The starting design is a 92-residue minibinder that lays its second and third helices across the strands and adjoining loops of its target, an IrrE N-terminal-like domain-containing protein from Peptococcaceae. All structures and changes in binding described here come from computation, not experiment.

Target sequence: MNIAIKKALAVLENYGLLSCVLTFRQIQSILDSENIIFNNFSFNGRLKERYISTGDGISIITINGDAETQDAKHLTAHALGHHFLHKGNYAYIDNIVLDKHENQAEDFAAILLVPPLALSKSKPSTTIELTELFEIPLHLAERRLKIFEMHGL

Starting binder sequence: QKKKKEEEIKEELKELLEKFEEKFVKAVDSAVKSSKNPKKRRKQLKRAVKAFIDEGDFFIKMGFDEDQIEELYDKWLVAIARVVKAAKKKNQ

Computed backbone of the complex, before any changes:
């Protein structure tokens, strides 16, 4: 089981969210506890988000300002992956996962937004049902189910 | 004529961004020195960073075309990180 999955589970456990369909308000609670400044900005290219660690325990997450609820949850959870795993300075470009750190951030987001106990409780029959129950993009739902197939989570 | 006007506008905006950054450097330095209590310093620093983000966000949205917005926002965020790190080292 890779470090991104382990870290996402630890975060869920620390915040008591292993059985939850996370709302954006619950994600905002994590942001506050982690000293993350969250904001929106209307990007006009393929750039969907930025994560930057500023030092002294402060970080900034910026997502595309017009993102729908499931997009906003996904982008924020992806940036939280960088926060908990990598720190540094990251940009997420739509539909392309270019390196190991971006793959780890996507694995982190998939677990954070679809926790194992919530998944086992809801028992979705299809990938589309998963997207509706957890309010996430199809691509992330597909990734989440691959993790379940590989690790039984 | 159009190309020359665009270059003059870009130069004026660059100068304005430099002035905003100078203002931000002072605000961050003040926040780092504001208290011996780490929690209070962090709160003041978050306020300074948020104020600078909001000012930059407004400025970028009001002054730049769509082709430039992402590049300039990225530079703005990198400048924030650079200034905060420099202020932390100076205060140690």
């Amino acid at each position: 089981m890779n470090i991104a999955i382990k870290k996402a589970l630890a975060v869920l456990e620390n915040y008591g969210l292993l059985s939850c369909v996370l709302t954006f308000r619950q994600i905002q609670s994590i942001l506050d506890s982690e000293n993350i400044i969250f904001n929106n900005f209307s990007f006009n290219g393929r750039l969907k988000e930025r994560y930057i660690s500023t030092g002294d325990g402060i970080s900034i997450i910026t997502i595309n300002g017009d993102a729908e609820t499931q997009d906003a949850k996904h982008l924020t959870a992806h940036a939280l992956g960088h926060h908990f795993l990598h720190k540094g300075n990251y940009a997420y470009i739509d539909n392309i996962v270019l390196d190991k750190h971006e793959n780890q951030a996507e694995d982190f987001a998939a677990i954070l937004l679809v926790p194992p106990l919530a998944l086992s409780k809801s028992k979705p029959s299809t990938t589309i049902e998963l997207t509706e129950l957890f309010e996430i993009p199809l691509h992330l739902a597909e990734r989440r189910l691959k993790i379940f197939e590989m690790h039984g989570l | 004529q159009k190309k020359k006007k665009e270059e003059e506008i870009k130069e004026e905006l660059k100068e304005l961004l430099e002035k905003f950054e100078e203002k931000f450097v002072k605000a961050v330095d003040s926040a780092v020195k504001s208290s011996k209590n780490p929690k209070k310093r962090r709160k003041q620093l978050k306020r300074a960073v948020k104020a600078f983000i909001d000012e930059g966000d407004f400025f970028i949205k009001m002054g730049f075309d769509e082709d430039q917005i992402e590049e300039l926002y990225d530079k703005w965020l990198v400048a924030i990180a650079r200034v905060v790190k420099a202020a932390k080292k100076k205060n140690q």

Helix 2 covers the target's hydrophobic Ile37, Phe41, Ile58 and Ile60. Helix 3 runs from the target's Asn44 loop to its Asp56 loop, with binder Tyr73 against the strands and binder Asp74 in a salt bridge with target Arg50. Each design is made from the working design, the best so far, and compared with it.

## Design 1: position 73

Mutating binder tyrosine 73 to phenylalanine is predicted to weaken binding. The tyrosine packs against target Phe41, Phe43 and Thr62 and hydrogen-bonds to Asn39 and Thr62. The mutant cannot be placed reliably, which suggests that the lost hydroxyl helps locate the helix.

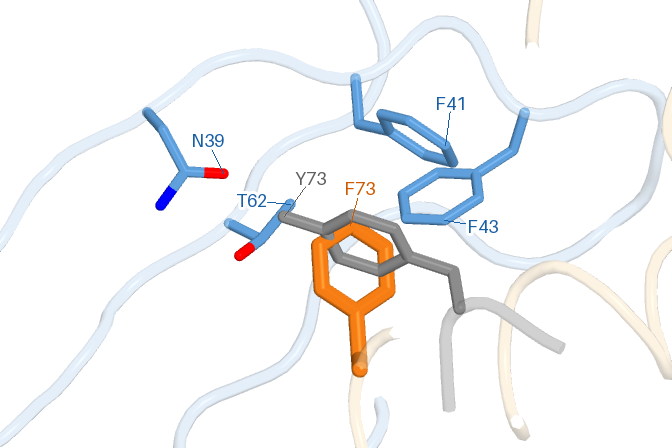
Binder tyrosine 73 (gray) to phenylalanine (orange), with target Asn39, Phe41, Phe43 and Thr62 in blue. Only one of the repeated predictions is pictured each time, with dashes for its possible hydrogen bonds; the description keeps to bonds found in a majority of the models.

## Design 2: position 49

With binder valine 49 changed to methionine, predicted affinity falls. The valine rests on target Ile37, and a longer side chain may not fit there, although the mutant's position is too uncertain to tell.

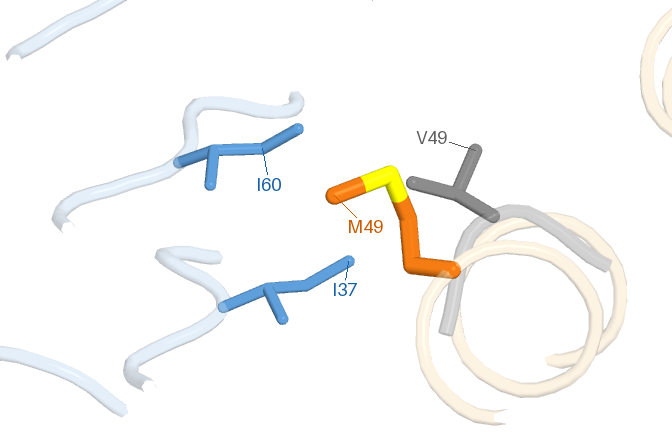
Valine 49 to methionine, overlaid on the earlier pose beside target Ile37 and Ile60.

## Design 3: positions 53, 66 and 73

Changing isoleucine 53 to valine, glutamate 66 to glutamine and tyrosine 73 to leucine is predicted to be deleterious. Binder Ile53 touches target Ile60, and binder Glu66 touches target Asn44. No dependable complex emerges. Losing both the ring and hydroxyl of Tyr73 is a plausible cause, but the effects cannot be separated.

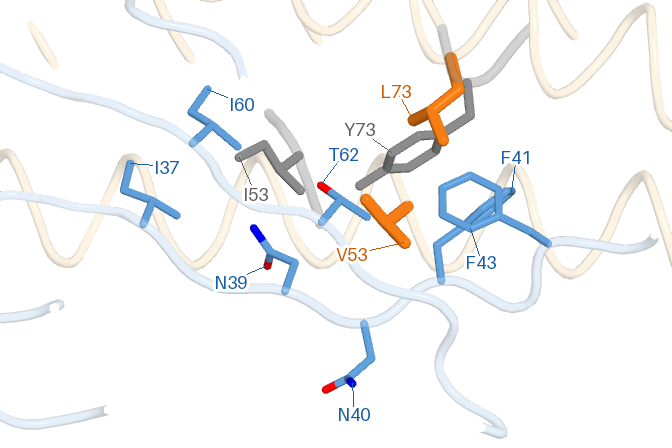
Tyrosine 73 to leucine and isoleucine 53 to valine, with target Asn39, Phe41, Ile60 and Thr62.

## Design 4: positions 45 and 70

Computed binding goes up when leucine 45 changes to isoleucine and glutamate 70 to asparagine. Binder residue 45 keeps its contact with target Ile58. Glu70 lies against target Phe43, Gly45 and Leu47 and hydrogen-bonds to the Gly45 backbone; Asn70 bonds to the target's Asn44 backbone instead and still touches Leu47. The shorter, neutral amide may suit this loop better. Both mutations enter the working design.

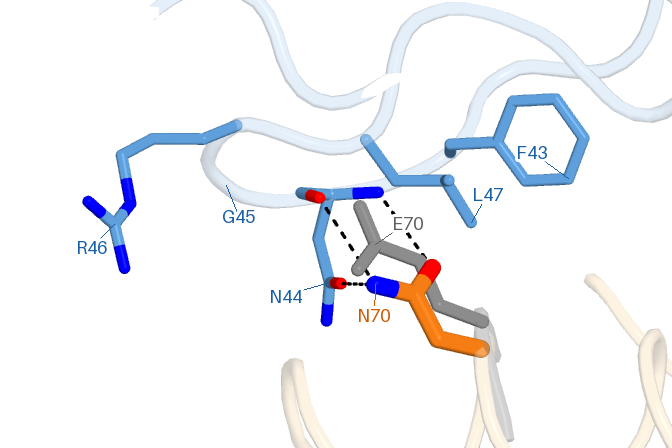
Glutamate 70 to asparagine, beside target Phe43, Asn44, Gly45 and Leu47.

## Design 5: positions 53 and 88

Mutating isoleucine 53 to tryptophan and lysine 88 to histidine makes predicted affinity fall sharply. Binder Ile53 sits on target Ile60, and binder Lys88 forms a salt bridge with target Asp56. The mutant finds no clear placement. An indole may crowd the interface, while a mostly uncharged histidine would replace lysine poorly.

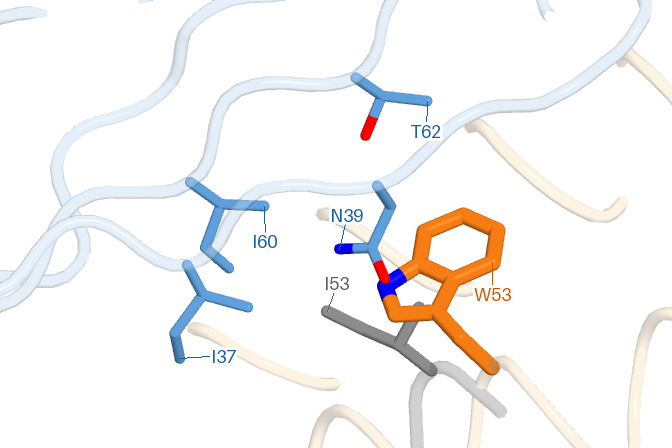
Isoleucine 53 to tryptophan, with target Ile37, Asn39, Ile60 and Thr62.

## Design 6: positions 50 and 84

The design carrying lysine 50 to glutamine and valine 84 to alanine is inferior by the score. Binder Lys50 only grazes target Ile37, Phe38 and Asn39, whereas Val84 leans on target Thr54. Alanine may give up useful packing, but there is no trustworthy model to confirm it.

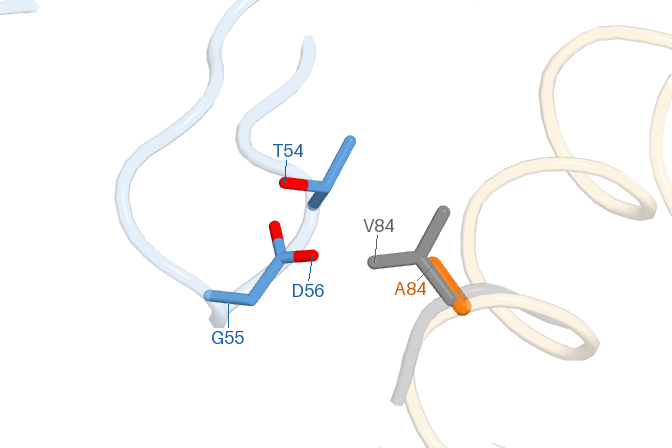
Valine 84 to alanine, near target Thr54, Gly55 and Asp56.

## Design 7: position 73

Tyrosine 73 to phenylalanine, now alongside Ile45 and Asn70, is predicted to weaken binding greatly. The binding mode again becomes uncertain. Since only the hydroxyl is removed, its hydrogen bonds to target Asn39 and Thr62 appear important in this background too.

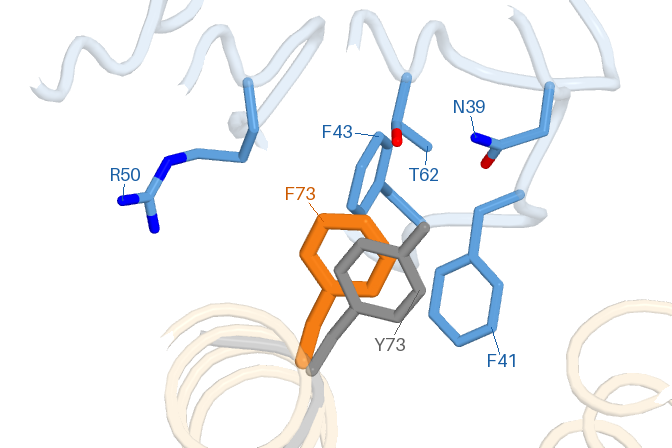
Tyrosine 73 to phenylalanine, among target Asn39, Phe41, Phe43, Arg50 and Thr62.

## Design 8: positions 42, 53 and 81

Computed binding goes down steeply with arginine 42 to proline, isoleucine 53 to valine and alanine 81 to lysine. In the working design, Arg42 meets target Asn35 and Ile58, Ile53 meets target Ile60, and Ala81 fits against target Ile52 and Thr54. The mutant has no well-defined pose. Proline could disturb helix 2, valine could loosen the packing, and lysine could be too long for its site.

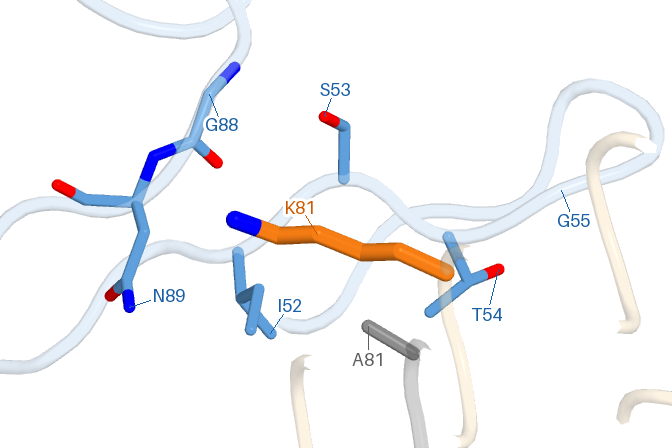
Alanine 81 to lysine, overlaid on the earlier pose near target Ile52, Ser53 and Thr54.

## Design 9: positions 46, 57 and 85

Mutating lysine 46 to methionine, aspartate 57 to valine and lysine 85 to arginine makes predicted affinity rise sharply. Met46 keeps the lysine's contacts with target Ile37 and Ile58 and adds Asn35. Val57, like the aspartate, touches target Phe41. Lys85 has no stable partner, but Arg85 hydrogen-bonds to the backbone of target Ser53 and lies against Thr54. Binder Lys50 also settles on target Ile37, and binder Ile69 on target Asn44.

Removing charges from hydrophobic surfaces and reaching the strand backbone may both contribute. All three mutations are carried forward.

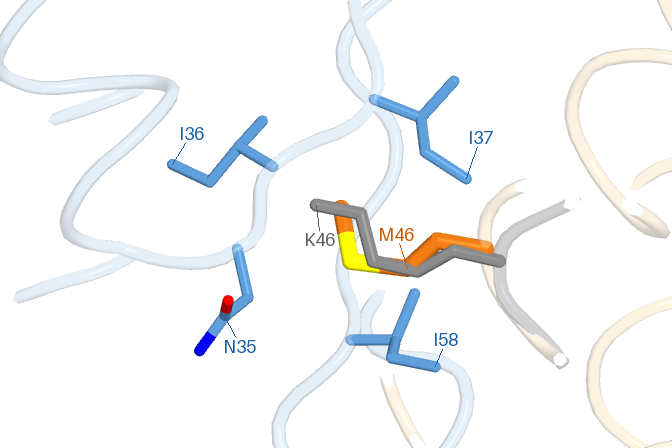
Lysine 46 to methionine, with target Asn35, Ile37 and Ile58.

## Design 10: positions 53, 57 and 66

Together, isoleucine 53 to leucine, valine 57 to asparagine and glutamate 66 to lysine are predicted to be beneficial. Asn57 stays against target Phe41 and adds a hydrogen bond to Asn39, a possible source of the gain. Leu53 touches target Asn39 and Ile60 more lightly than the isoleucine, and Lys66 preserves a backbone hydrogen bond to target Asn44. Elsewhere, binder Ile60 gains contact with target Phe41, while binder Ile69 leaves target Asn44. This becomes the working design.

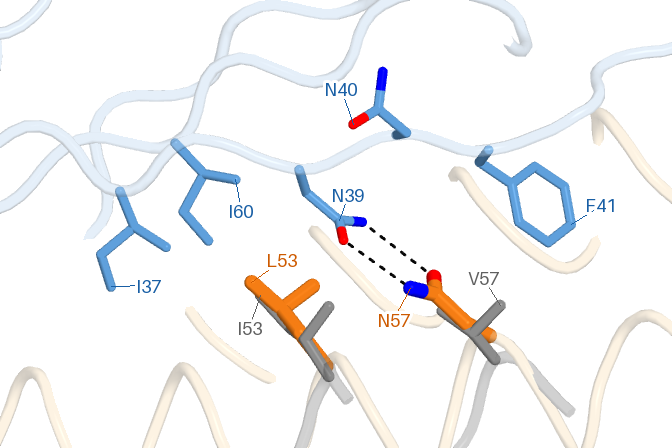
Isoleucine 53 to leucine and valine 57 to asparagine, with target Ile37, Asn39, Phe41 and Ile60.

## Design 11: positions 42, 70 and 81

Changing arginine 42 to tryptophan, asparagine 70 to leucine and alanine 81 to leucine is predicted to be strongly deleterious. Binder Arg42 and Asn70 hydrogen-bond to the target backbone at Asp56 and Asn44, respectively, and Ala81 abuts target Thr54. The replacements probably sacrifice those bonds and add awkward bulk, though no reliable arrangement is found.

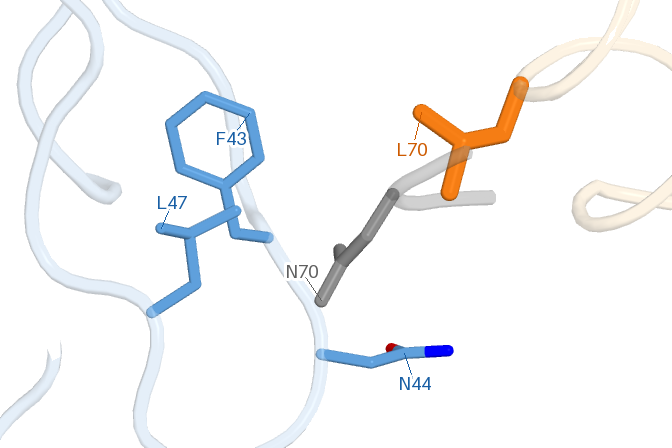
Asparagine 70 to leucine, overlaid on the earlier pose beside target Phe43, Asn44 and Leu47.

## Design 12: positions 60 and 78

Mutating binder isoleucine 60 to tryptophan and valine 78 to alanine is predicted to be neutral. Trp60 covers target Phe41 as the isoleucine does, and Ala78 gives up only marginal contact with target Ile52 and Asn89. Binder Asn57 gains a hydrogen bond to the target's Asn40 backbone but leaves Phe41, so the changes may cancel. Neither mutation is kept.

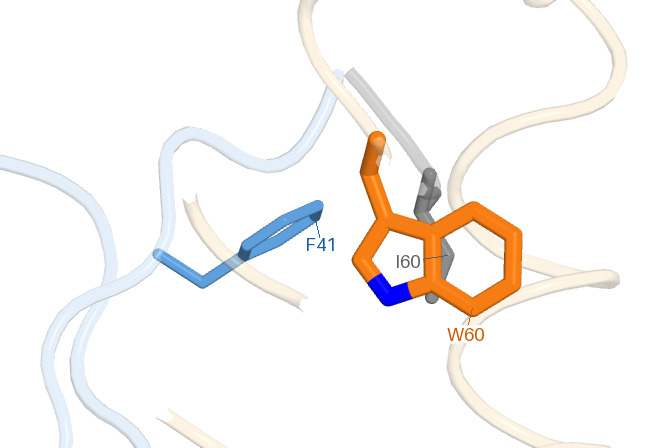
Binder isoleucine 60 to tryptophan, beside target Phe41.

## Design 13: positions 80 and 81

Predicted affinity falls with isoleucine 80 to valine and alanine 81 to phenylalanine. Val80 still touches target Ile60, and Phe81 spreads beyond target Thr54 to Ile52 and Ser53. Binder Arg85, however, loses a hydrogen bond to the Thr54 backbone. The broader packing may come at the expense of a more useful polar contact.

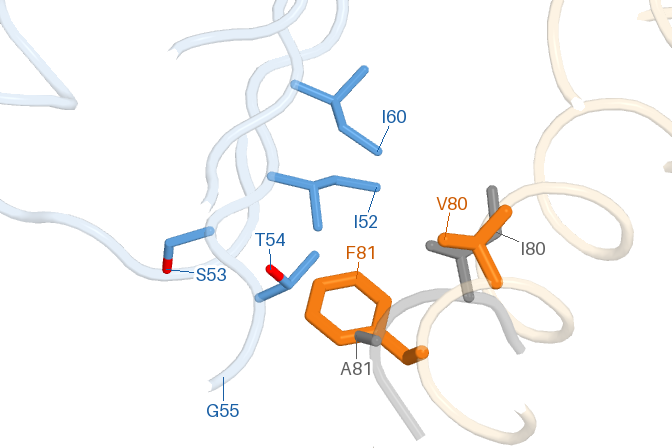
Alanine 81 to phenylalanine and isoleucine 80 to valine, with target Ile52, Ser53, Thr54 and Ile60.

## Design 14: position 78

Valine 78 to lysine is predicted to strengthen binding. Either side chain merely brushes target Ile52 and Asn89, so the direct contacts do not explain the gain, although binder Ile80 now reaches target Thr54. Lys78 joins the working design.

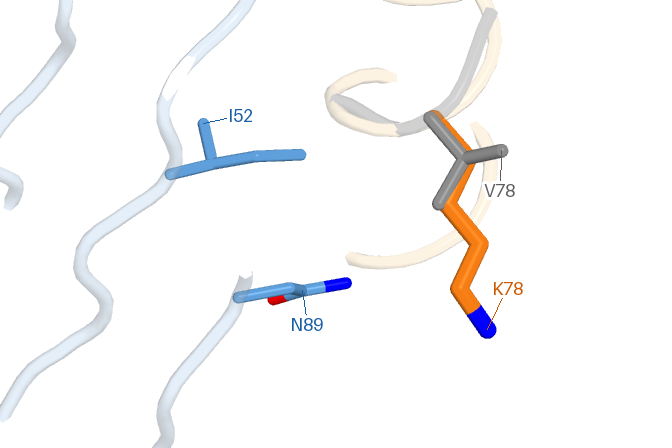
Valine 78 to lysine, near target Ile52 and Asn89.

## Design 15: positions 50, 73 and 77

Computed binding is essentially unchanged by lysine 50 to arginine, tyrosine 73 to phenylalanine and leucine 77 to isoleucine. Phe73 keeps the ring's packing and adds target Arg50, but loses the hydroxyl's bonds. The new binder arginine, unlike the loosely held lysine, rests on target Ile37 and hydrogen-bonds to Asn39 and the Phe38 backbone. Ile77 retains target Arg50 and Ile52 but loses Ile60, while binder Leu53 gains target Asn39.

The arginine's bonds may compensate for the missing hydroxyl, though no design tests it alone. These mutations are not adopted.

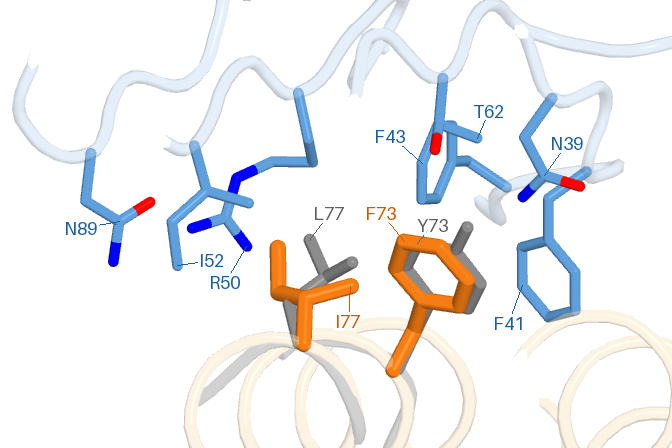
Tyrosine 73 to phenylalanine and leucine 77 to isoleucine, with target Asn39, Phe41, Arg50, Ile52 and Thr62.

## The final design

Design 14 is the best overall, and far superior to the start by the score. Its new residues are Ile45, Met46, Leu53, Asn57, Lys66, Asn70, Lys78 and Arg85, and its complex is predicted with confidence.

Final binder sequence: QKKKKEEEIKEELKELLEKFEEKFVKAVDSAVKSSKNPKKRRKQIMRAVKAFLDEGNFFIKMGFDKDQINELYDKWLKAIARVVRAAKKKNQ

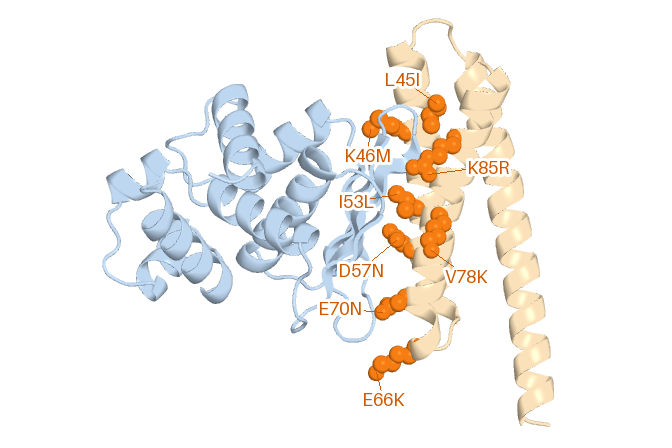
The final complex, with the target pale blue, the binder pale orange and side chains that differ from the start as orange spheres.

On helix 2, the predictions favor moderately sized hydrophobic side chains at positions 45, 46, 49 and 53, over the target's Ile37, Ile58 and Ile60. Beside target Phe41, they favor a hydrophobic residue at binder position 60 and an uncharged one at 57, where asparagine also bonds to target Asn39.

On helix 3, they favor tyrosine at 73, whose hydroxyl seems dispensable only when new polar contacts form nearby. Aliphatic residues at 77, 80 and 84 continue the packing. Binder Asn70 and Arg85, like Arg42 on helix 2, hydrogen-bond to the target backbone, while binder Asp74 and Lys88 pair with target Arg50 and Asp56. Lysine is preferred to valine at the peripheral position 78.

The predictions disfavor methionine at 49 and uncompensated loss of the Tyr73 hydroxyl. Larger residues at 81, valine or tryptophan at 53, proline or tryptophan at 42 and leucine at 70 also look best avoided, though that evidence comes only from combined mutations.